Reading a nanobody interface, variant by variant

Target, an immunity protein 63 domain-containing protein from Clostridium (possibly a single domain of it): MIIESKLLKIIEDEIIKACRDEVKEGNSQELLGLEIQYFYDGEFADIGFKIIMFDNDEDEGYSIYKSLILDYQEIKESLLYIIGREEKANKYDTIRTIAKEIKEHIEKIEWNEIVQTSEEFYFDLVNYD

Starting nanobody: QVQLVESGGGLVQAGGSLRLSCTASGRTRAINAFAWFRQAPGKEREFLATVYWYSGNTYYMDSVKGRFTISRDKGKNTVYLQMDSLKPEDTAVYYCTAKRGGKTDETYWGQGTQVTVSS

Folding the sequences together gives this model.
């Protein structure tokens, strides 16, 4: 595991908080998916998450993206340190591995105890292009 | 439980353009990605491009990047492949596919549509 347990817990707490802000109790909305997204073009790196919501009254889905690097200063510093110590040729694989570890960690949460989840609720790992 | 119907194939001259359409029906809520593949005579199936349904993120193989554009219309449950600057090498049967979120082995396939590019 590249990410320390303390950092994973901080990231988990922010993802939970973001999902609670978007999917409130008593609404027609439900959490349909969580995608962990990563990007690296040789110069700019990003790791983040996309909350996929479905509104049963509107019969419509939508998504909101949060960047762990752009939107979360404390997490940004820790992630950039891990990525920054890698040789350039290894940074893509390191970034992908971080995103994978986050996804594997949050998959273990009982999400239906946190927010209303869709019957089809899913997780995914996405290379953001 | 998901049906995919392609349309828009046909005969076109080199340098021309075609737009393929793929309409999904059935249990589509959890479909998280659509993709286009093609298969030329005597060759293996080739992945071309994907669009992630709810996010809109796209990915392209280098062989088609800059010439092909994948897009979606959520209101019509339809995915498009805009193919520009067509070459005779693009001649193939084009297939639309759909993948359920989180379920790596659940891929649905359309019947395919023929694209023929003449010199």
């Amino acid at each position: 595991m590249i990410i320390e347990s303390k950092l994973l817990k901080i990231i988990e707490d922010e993802i939970i908080k973001a999902c609670r802000d978007e999917v409130k109790e008593g609404n027609s909305q439900e959490l349909l998916g969580l995608e962990i997204q990563y990007f690296y073009d040789g110069e700019f790196a990003d790791i983040g998450f996309k909350i996929i919501m479905f509104d049963n009254d509107e019969d419509e889905g939508y998504s909101i993206y949060k960047s762990l690097i752009l939107d979360y200063q404390e997490i940004k510093e820790s992630l950039l340190y891990i990525i920054g110590r890698e040789e350039k040729a290894n940074k893509y694989d390191t970034i992908r591995t971080i995103a994978k570890e986050i996804k594997e960690h949050i998959e273990k949460i009982e999400w239906n105890e946190i927010v209303q989840t869709s019957e089809e609720f899913y997780f995914d790992l996405v290379n953001y292009d | 439980q998901v049906q995919l119907v392609e349309s828009g194939g046909g005969l076109v001259q080199a340098g021309g353009s075609l737009r393929l359409s793929c309409t999904a029906s059935g249990r589509t809520r959890a479909i998280n990605a659509f993709a286009w593949f093609r298969q030329a005579p005597g060759k293996e199936r080739e992945f071309l491009a994907t669009v992630y349904w709810y996010s809109g993120n796209t990915y392209y193989m280098d062989s088609v990047k800059g010439r092909f554009t994948i897009s979606r219309d959520k209101g019509k449950n339809t995915v498009y492949l805009q193919m520009d600057s067509l070459k005779p090498e693009d001649t193939a049967v084009y297939y639309c596919t759909a993948k359920r979120g989180g379920k790596t082995d659940e891929t649905y396939w359309g019947q395919g549509t023929q694209v023929t590019v003449s010199s």

The site lies mostly on target strands, with acidic residues (Glu30, Glu35, Glu120, Asp124) and Lys50 among hydrophobic ones (Leu32, Ile52, Phe54, Tyr122, Val126, Tyr128). Numbering is sequential along each chain, not by an antibody scheme. All structures and binding outcomes here are computed, not measured. Mutations are always in the nanobody, and each variant is compared with the working design, the best so far.

Q: What do p.Arg27Pro, p.Lys99Glu and p.Gly102Arg do?

A: The modelled interaction gets far weaker, with no reliable pose. Arg27 in CDR1 and Lys99 in CDR3 had salt bridges to target Glu120 and Asp124. Proline cannot form one, and glutamate probably repels the aspartate.

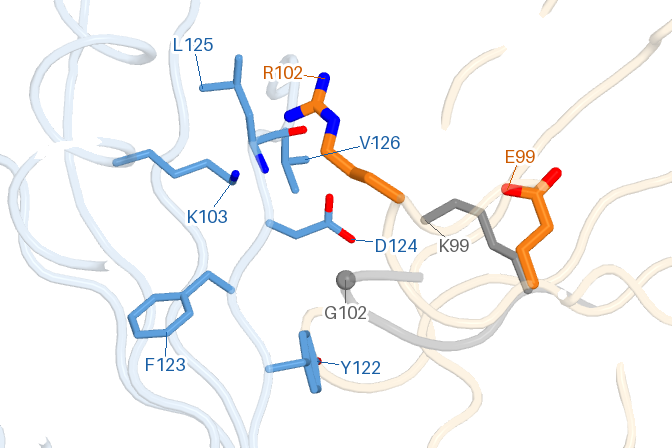
p.Gly102Arg and p.Lys99Glu overlaid on the earlier pose near target Tyr122 and Asp124, with old side chains gray, new ones orange and target residues blue. These views use one predicted model apiece and draw its polar contacts as dashes; a bond that most other predictions lack is treated as absent in the text.

Q: How do p.Ser55Thr and p.Gly101Ile fare?

A: They are expected to hurt, and placement becomes uncertain. Ser55 in CDR2 rests against target Lys50, while Gly101 in CDR3 grazes target Tyr122 and Asp124. Branched side chains may crowd either spot.

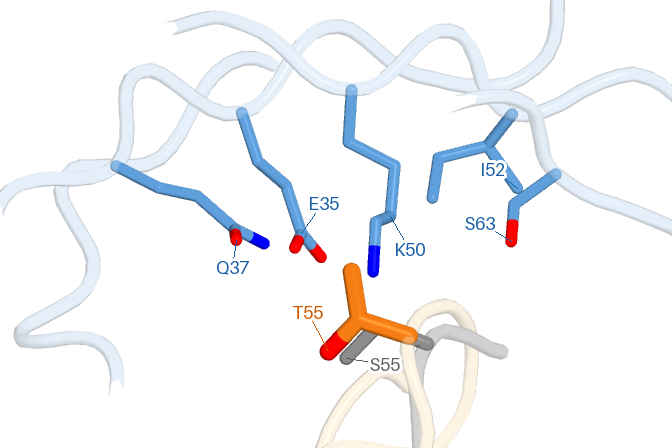
p.Ser55Thr overlaid on the earlier pose near target Glu35 and Lys50.

Q: What about p.Ser55Asn with p.Tyr59Leu?

A: The modelled interface deteriorates, leaving no dependable pose. Tyr59 in CDR2 only brushes target Asp129, so enlarging Ser55 beside target Lys50 is a plausible, unproven cause.

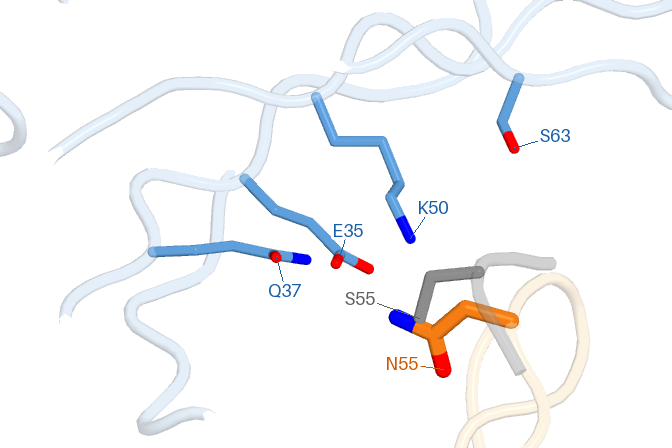
p.Ser55Asn near target Gln37 and Lys50.

Q: What follows from p.Arg29His, p.Asn57Val and p.Thr58Leu?

A: This variant is expected to be a weaker binder and lacks a clear pose. Mostly neutral histidine is a poor substitute in Arg29's salt bridge to target Glu30, and valine cannot reproduce Asn57's hydrogen bond to target Gln37.

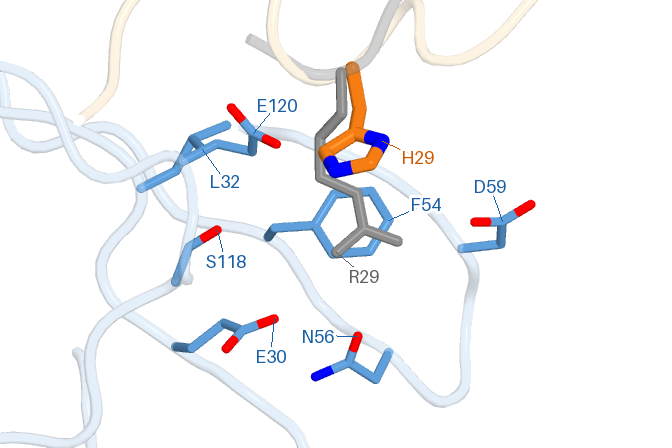
p.Arg29His near target Glu30, Phe54 and Glu120.

Q: How do p.Ala30Ser, p.Tyr52Ile and p.Arg100Lys compare?

A: The set is predicted to be damaging, with docking unresolved. Ala30 lies against target Glu120, which Arg100 skims, and Tyr52 covers target Val126. Losing that aromatic ring may matter most.

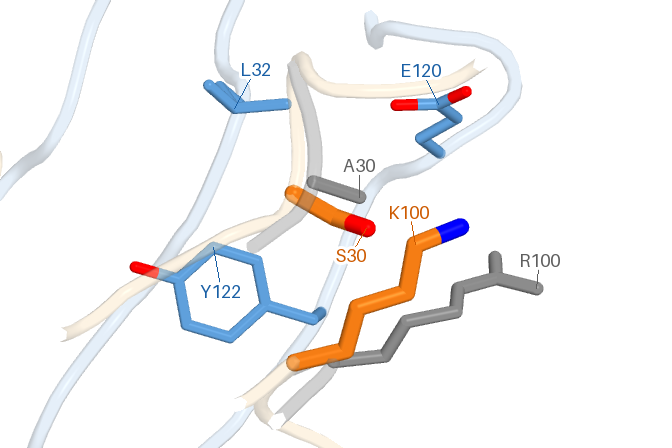
p.Ala30Ser and p.Arg100Lys near target Glu120 and Tyr122.

Q: What happens with p.Ser55Thr and p.Gly102Tyr?

A: The modelled interface deteriorates sharply, and no convincing pose remains. Gly102 sits lightly beside target Tyr122 through Asp124, where a ring may not fit. The earlier Thr55 variant suffered less, hinting at a cost from Tyr102.

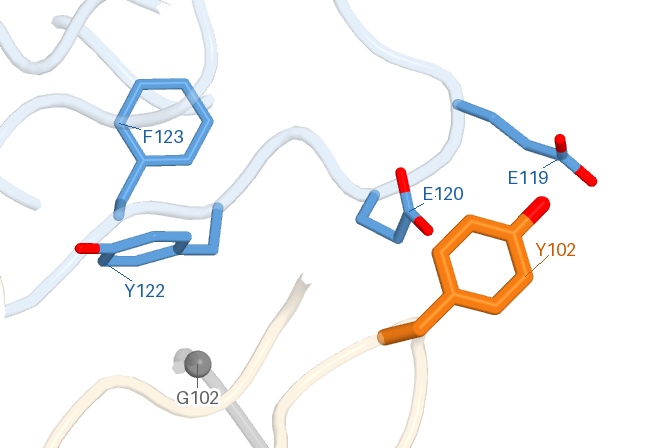
p.Gly102Tyr overlaid on the earlier pose near target Glu120 and Phe123.

Q: What do p.Arg29Lys and p.Ala33Arg do?

A: The modelled interaction gets stronger, and this becomes the working design. Lys29 keeps the salt bridge to target Glu30 and packing on Phe54, adds a bridge to Glu120, and hydrogen-bonds to Ser118 instead of Asn56. Where Ala33 had no steady contact, Arg33 pairs with target Asp124. Both CDR1 residues plausibly suit this acidic surface.

Elsewhere, Ser55 gains a backbone hydrogen bond to target Lys50 and Lys65 a bridge to target Asp129. Arg27 loses its bridge to target Glu120, and Tyr54 its backbone bond to target Ser63.

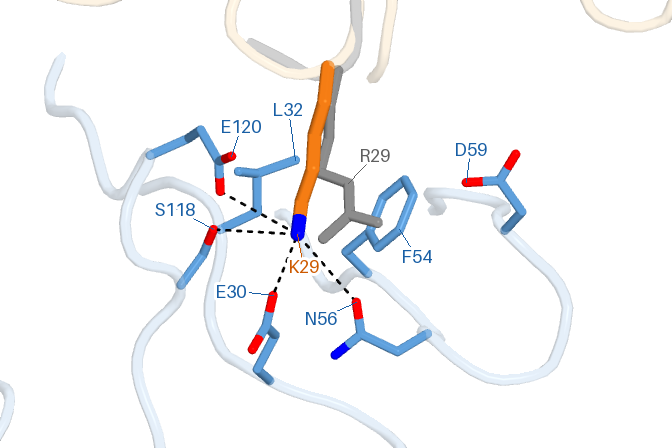
p.Arg29Lys near target Glu30, Ser118 and Glu120.

Q: How do p.Ala30Gly, p.Asn32Phe and p.Tyr59Lys fare?

A: Together they are predicted to be advantageous, and all are carried forward. Phe32 gives up Asn32's hydrogen bond to target Asp124 but lies against both that residue and Tyr122. Gly30 loosens contact with target Glu120, and Lys59 with target Asn127. Meanwhile, Gly102 gains backbone-to-backbone hydrogen bonds with target Glu120 and Phe121. Aromatic packing and this pairing may explain the gain, though no mutation is isolated.

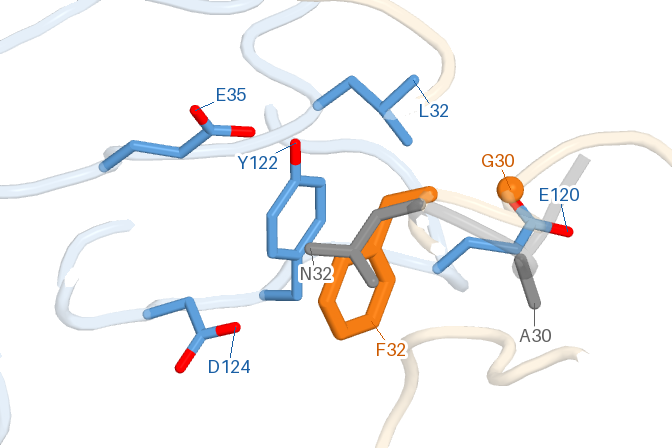
p.Asn32Phe and p.Ala30Gly near target Leu32, Tyr122 and Asp124.

Q: What about p.Gly30Asn with p.Gly101Glu?

A: They are expected to hurt badly, and the pose becomes unreliable. Both glycines lightly touch target Glu120. Side chains may strain these loops, and Glu101 would put acid beside acid.

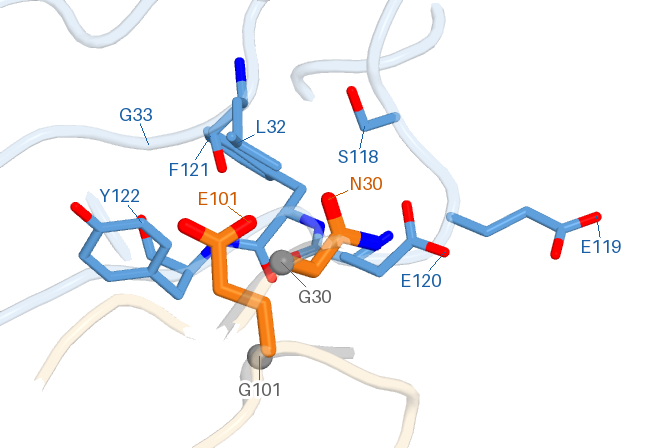
p.Gly101Glu and p.Gly30Asn overlaid on the earlier pose near target Leu32 and Glu120.

Q: What follows from p.Tyr52Gln, p.Tyr54Gly and p.Arg100Ile?

A: The modelled interaction gets much weaker, without a settled pose. Tyr52 hydrogen-bonds to target Asp124 and covers Val126, Tyr54 lies on target Leu32, Ile52 and Gly61, and Arg100 rests on target Glu120. Removing both CDR2 rings probably strips away much of the hydrophobic contact.

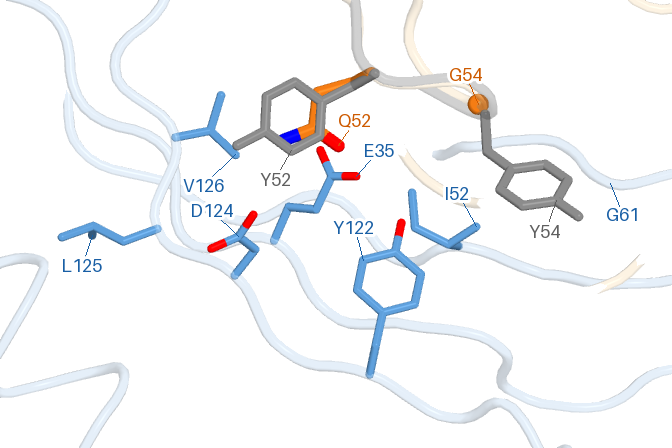
p.Tyr54Gly and p.Tyr52Gln overlaid on the earlier pose near target Ile52 and Val126.

Q: How do p.Arg27Asn, p.Phe32Tyr and p.Gly102Arg compare?

A: A far weaker binder is expected. In the working design Arg27 bridges to target Glu119 and Glu120, whereas Asn27 has no steady contact. Tyr32 keeps target Tyr122 but loses Asp124. Arg102 packs against target Phe121 and retains that backbone bond, but drops the one to Glu120. Lys29 also loses target Glu120, and Asn57 its bond to target Gln37. The loosened grip around Glu120 is a likely cause.

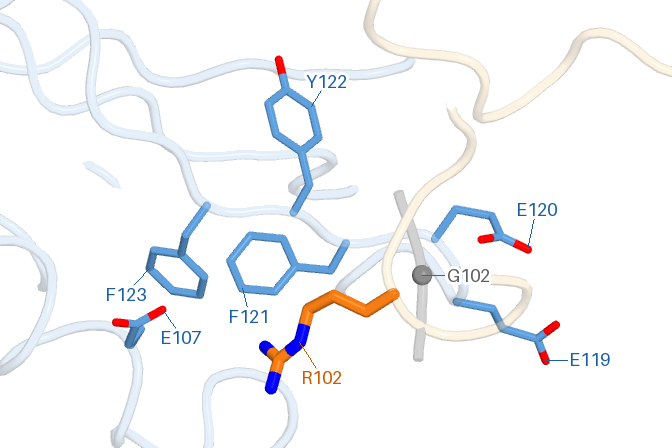
p.Gly102Arg near target Glu120 and Phe121.

Q: What happens with p.Tyr52Lys, p.Tyr54Lys and p.Ser55Leu?

A: They are predicted to be severely damaging, leaving placement uncertain. Lysines probably cannot replace the rings on target Val126, Leu32 and Ile52, despite the acids nearby. Leucine lacks the hydroxyl for Ser55's hydrogen bond to target Glu35.

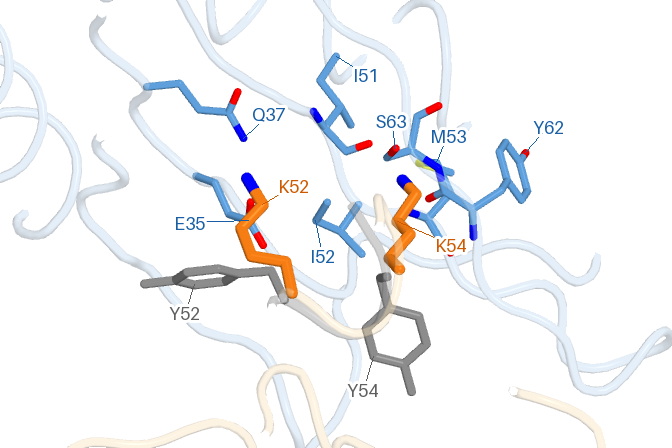
p.Tyr54Lys and p.Tyr52Lys overlaid on the earlier pose near target Glu35 and Ile52.

Q: What do p.Lys29Gly and p.Gly101Thr do?

A: The modelled interface deteriorates greatly, with no trustworthy pose. Glycine removes the charge that engages target Glu30 and Glu120 and the chain that lies on Phe54. Thr101 may also crowd CDR3.

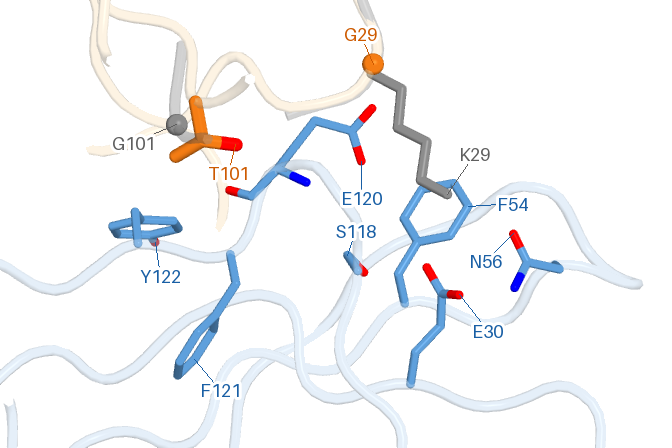
p.Lys29Gly and p.Gly101Thr overlaid on the earlier pose near target Glu30 and Glu120.

Q: How do p.Ser55Arg and p.Lys103Tyr fare?

A: The pair is expected to hurt greatly, and docking is unresolved. Lys103 only grazes target Glu119. Arginine could suit target Glu35, but it may be too large for serine's spot and repel target Lys50.

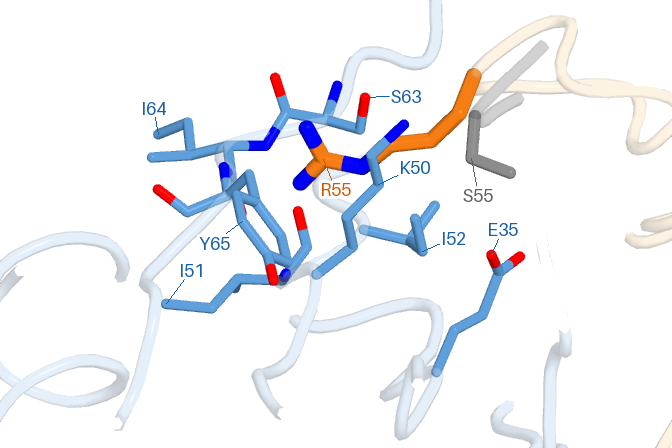
p.Ser55Arg overlaid on the earlier pose near target Glu35 and Lys50.

Q: What about p.Asn57Asp with p.Gly102Asn?

A: The modelled interaction gets far weaker. Asp57 keeps target Gln37 and Tyr128 and turns the hydrogen bond with Lys50 into a salt bridge, but loses Val126 and sits near the like-charged Glu35. Asn102 loses the backbone bonds to target Glu120 and Phe121. These costs apparently outweigh the new bridge.

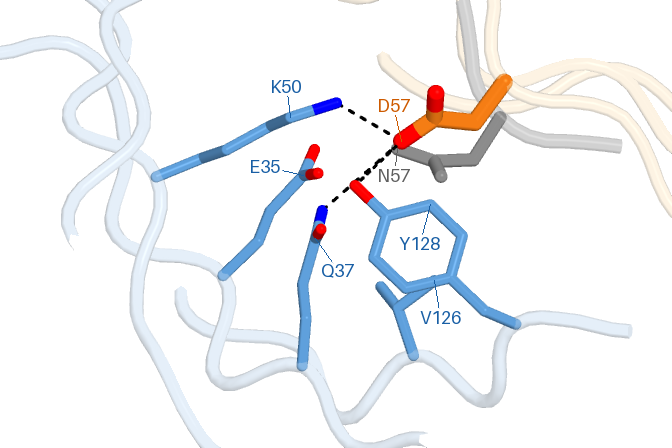
p.Asn57Asp near target Glu35, Gln37 and Lys50.

Q: What follows from p.Gly30Ile, p.Tyr52Lys and p.Thr58Ile?

A: This variant is expected to be a much weaker binder, and no firm pose emerges. Gly30 and Thr58 make only glancing contacts, so losing Tyr52's hold on target Asp124 and Val126 is the clearest suspect, though Ile30 may crowd CDR1.

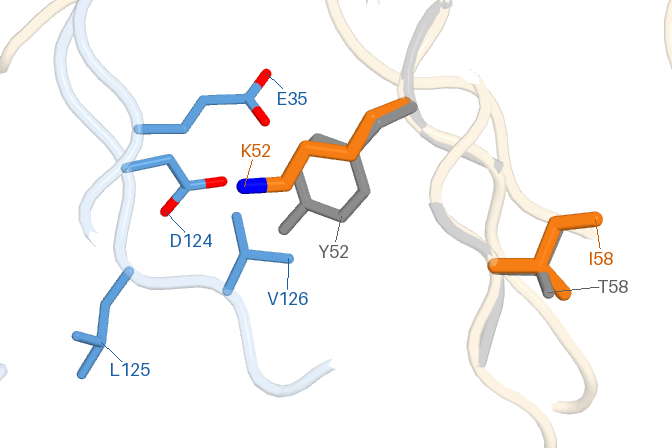
p.Tyr52Lys and p.Thr58Ile overlaid on the earlier pose near target Asp124 and Val126.

The best design overall carries p.Arg29Lys, p.Ala30Gly, p.Asn32Phe, p.Ala33Arg and p.Tyr59Lys. It is predicted to bind far better than the start, with moderate confidence in its interface.

Final sequence: QVQLVESGGGLVQAGGSLRLSCTASGRTKGIFRFAWFRQAPGKEREFLATVYWYSGNTKYMDSVKGRFTISRDKGKNTVYLQMDSLKPEDTAVYYCTAKRGGKTDETYWGQGTQVTVSS

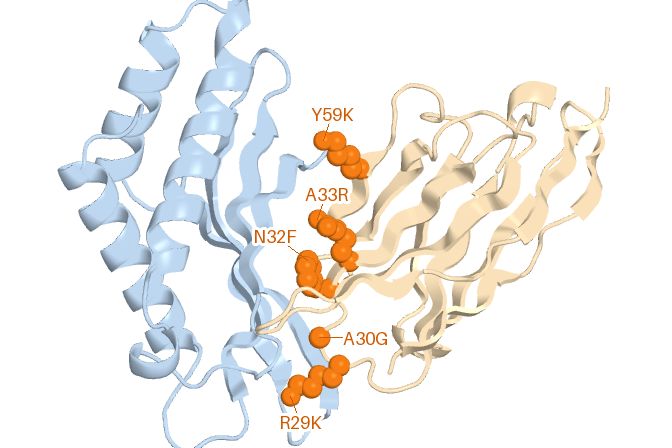
The final complex, with the target pale blue, the nanobody pale orange and side chains that differ from the start as orange spheres.

The predictions favor positive CDR1 side chains facing the target's acids: Arg27 at Glu119 and Glu120, Lys29 at Glu30 and Glu120, and Arg33 at Asp124. They favor aromatic rings, with Phe32 on target Tyr122, Tyr52 on target Val126, and Tyr54 on target Leu32 and Ile52. Small, neutral, polar Ser55 and Asn57 suit the mixed charges of target Glu35 and Lys50, while Gly102 pairs with the target backbone at Glu120 and Phe121.

They disfavor removing those charges or rings, enlarging Ser55, replacing Gly101 or Gly102, and placing acids beside the target's own. Because every variant combines mutations, each single-position preference remains an inference.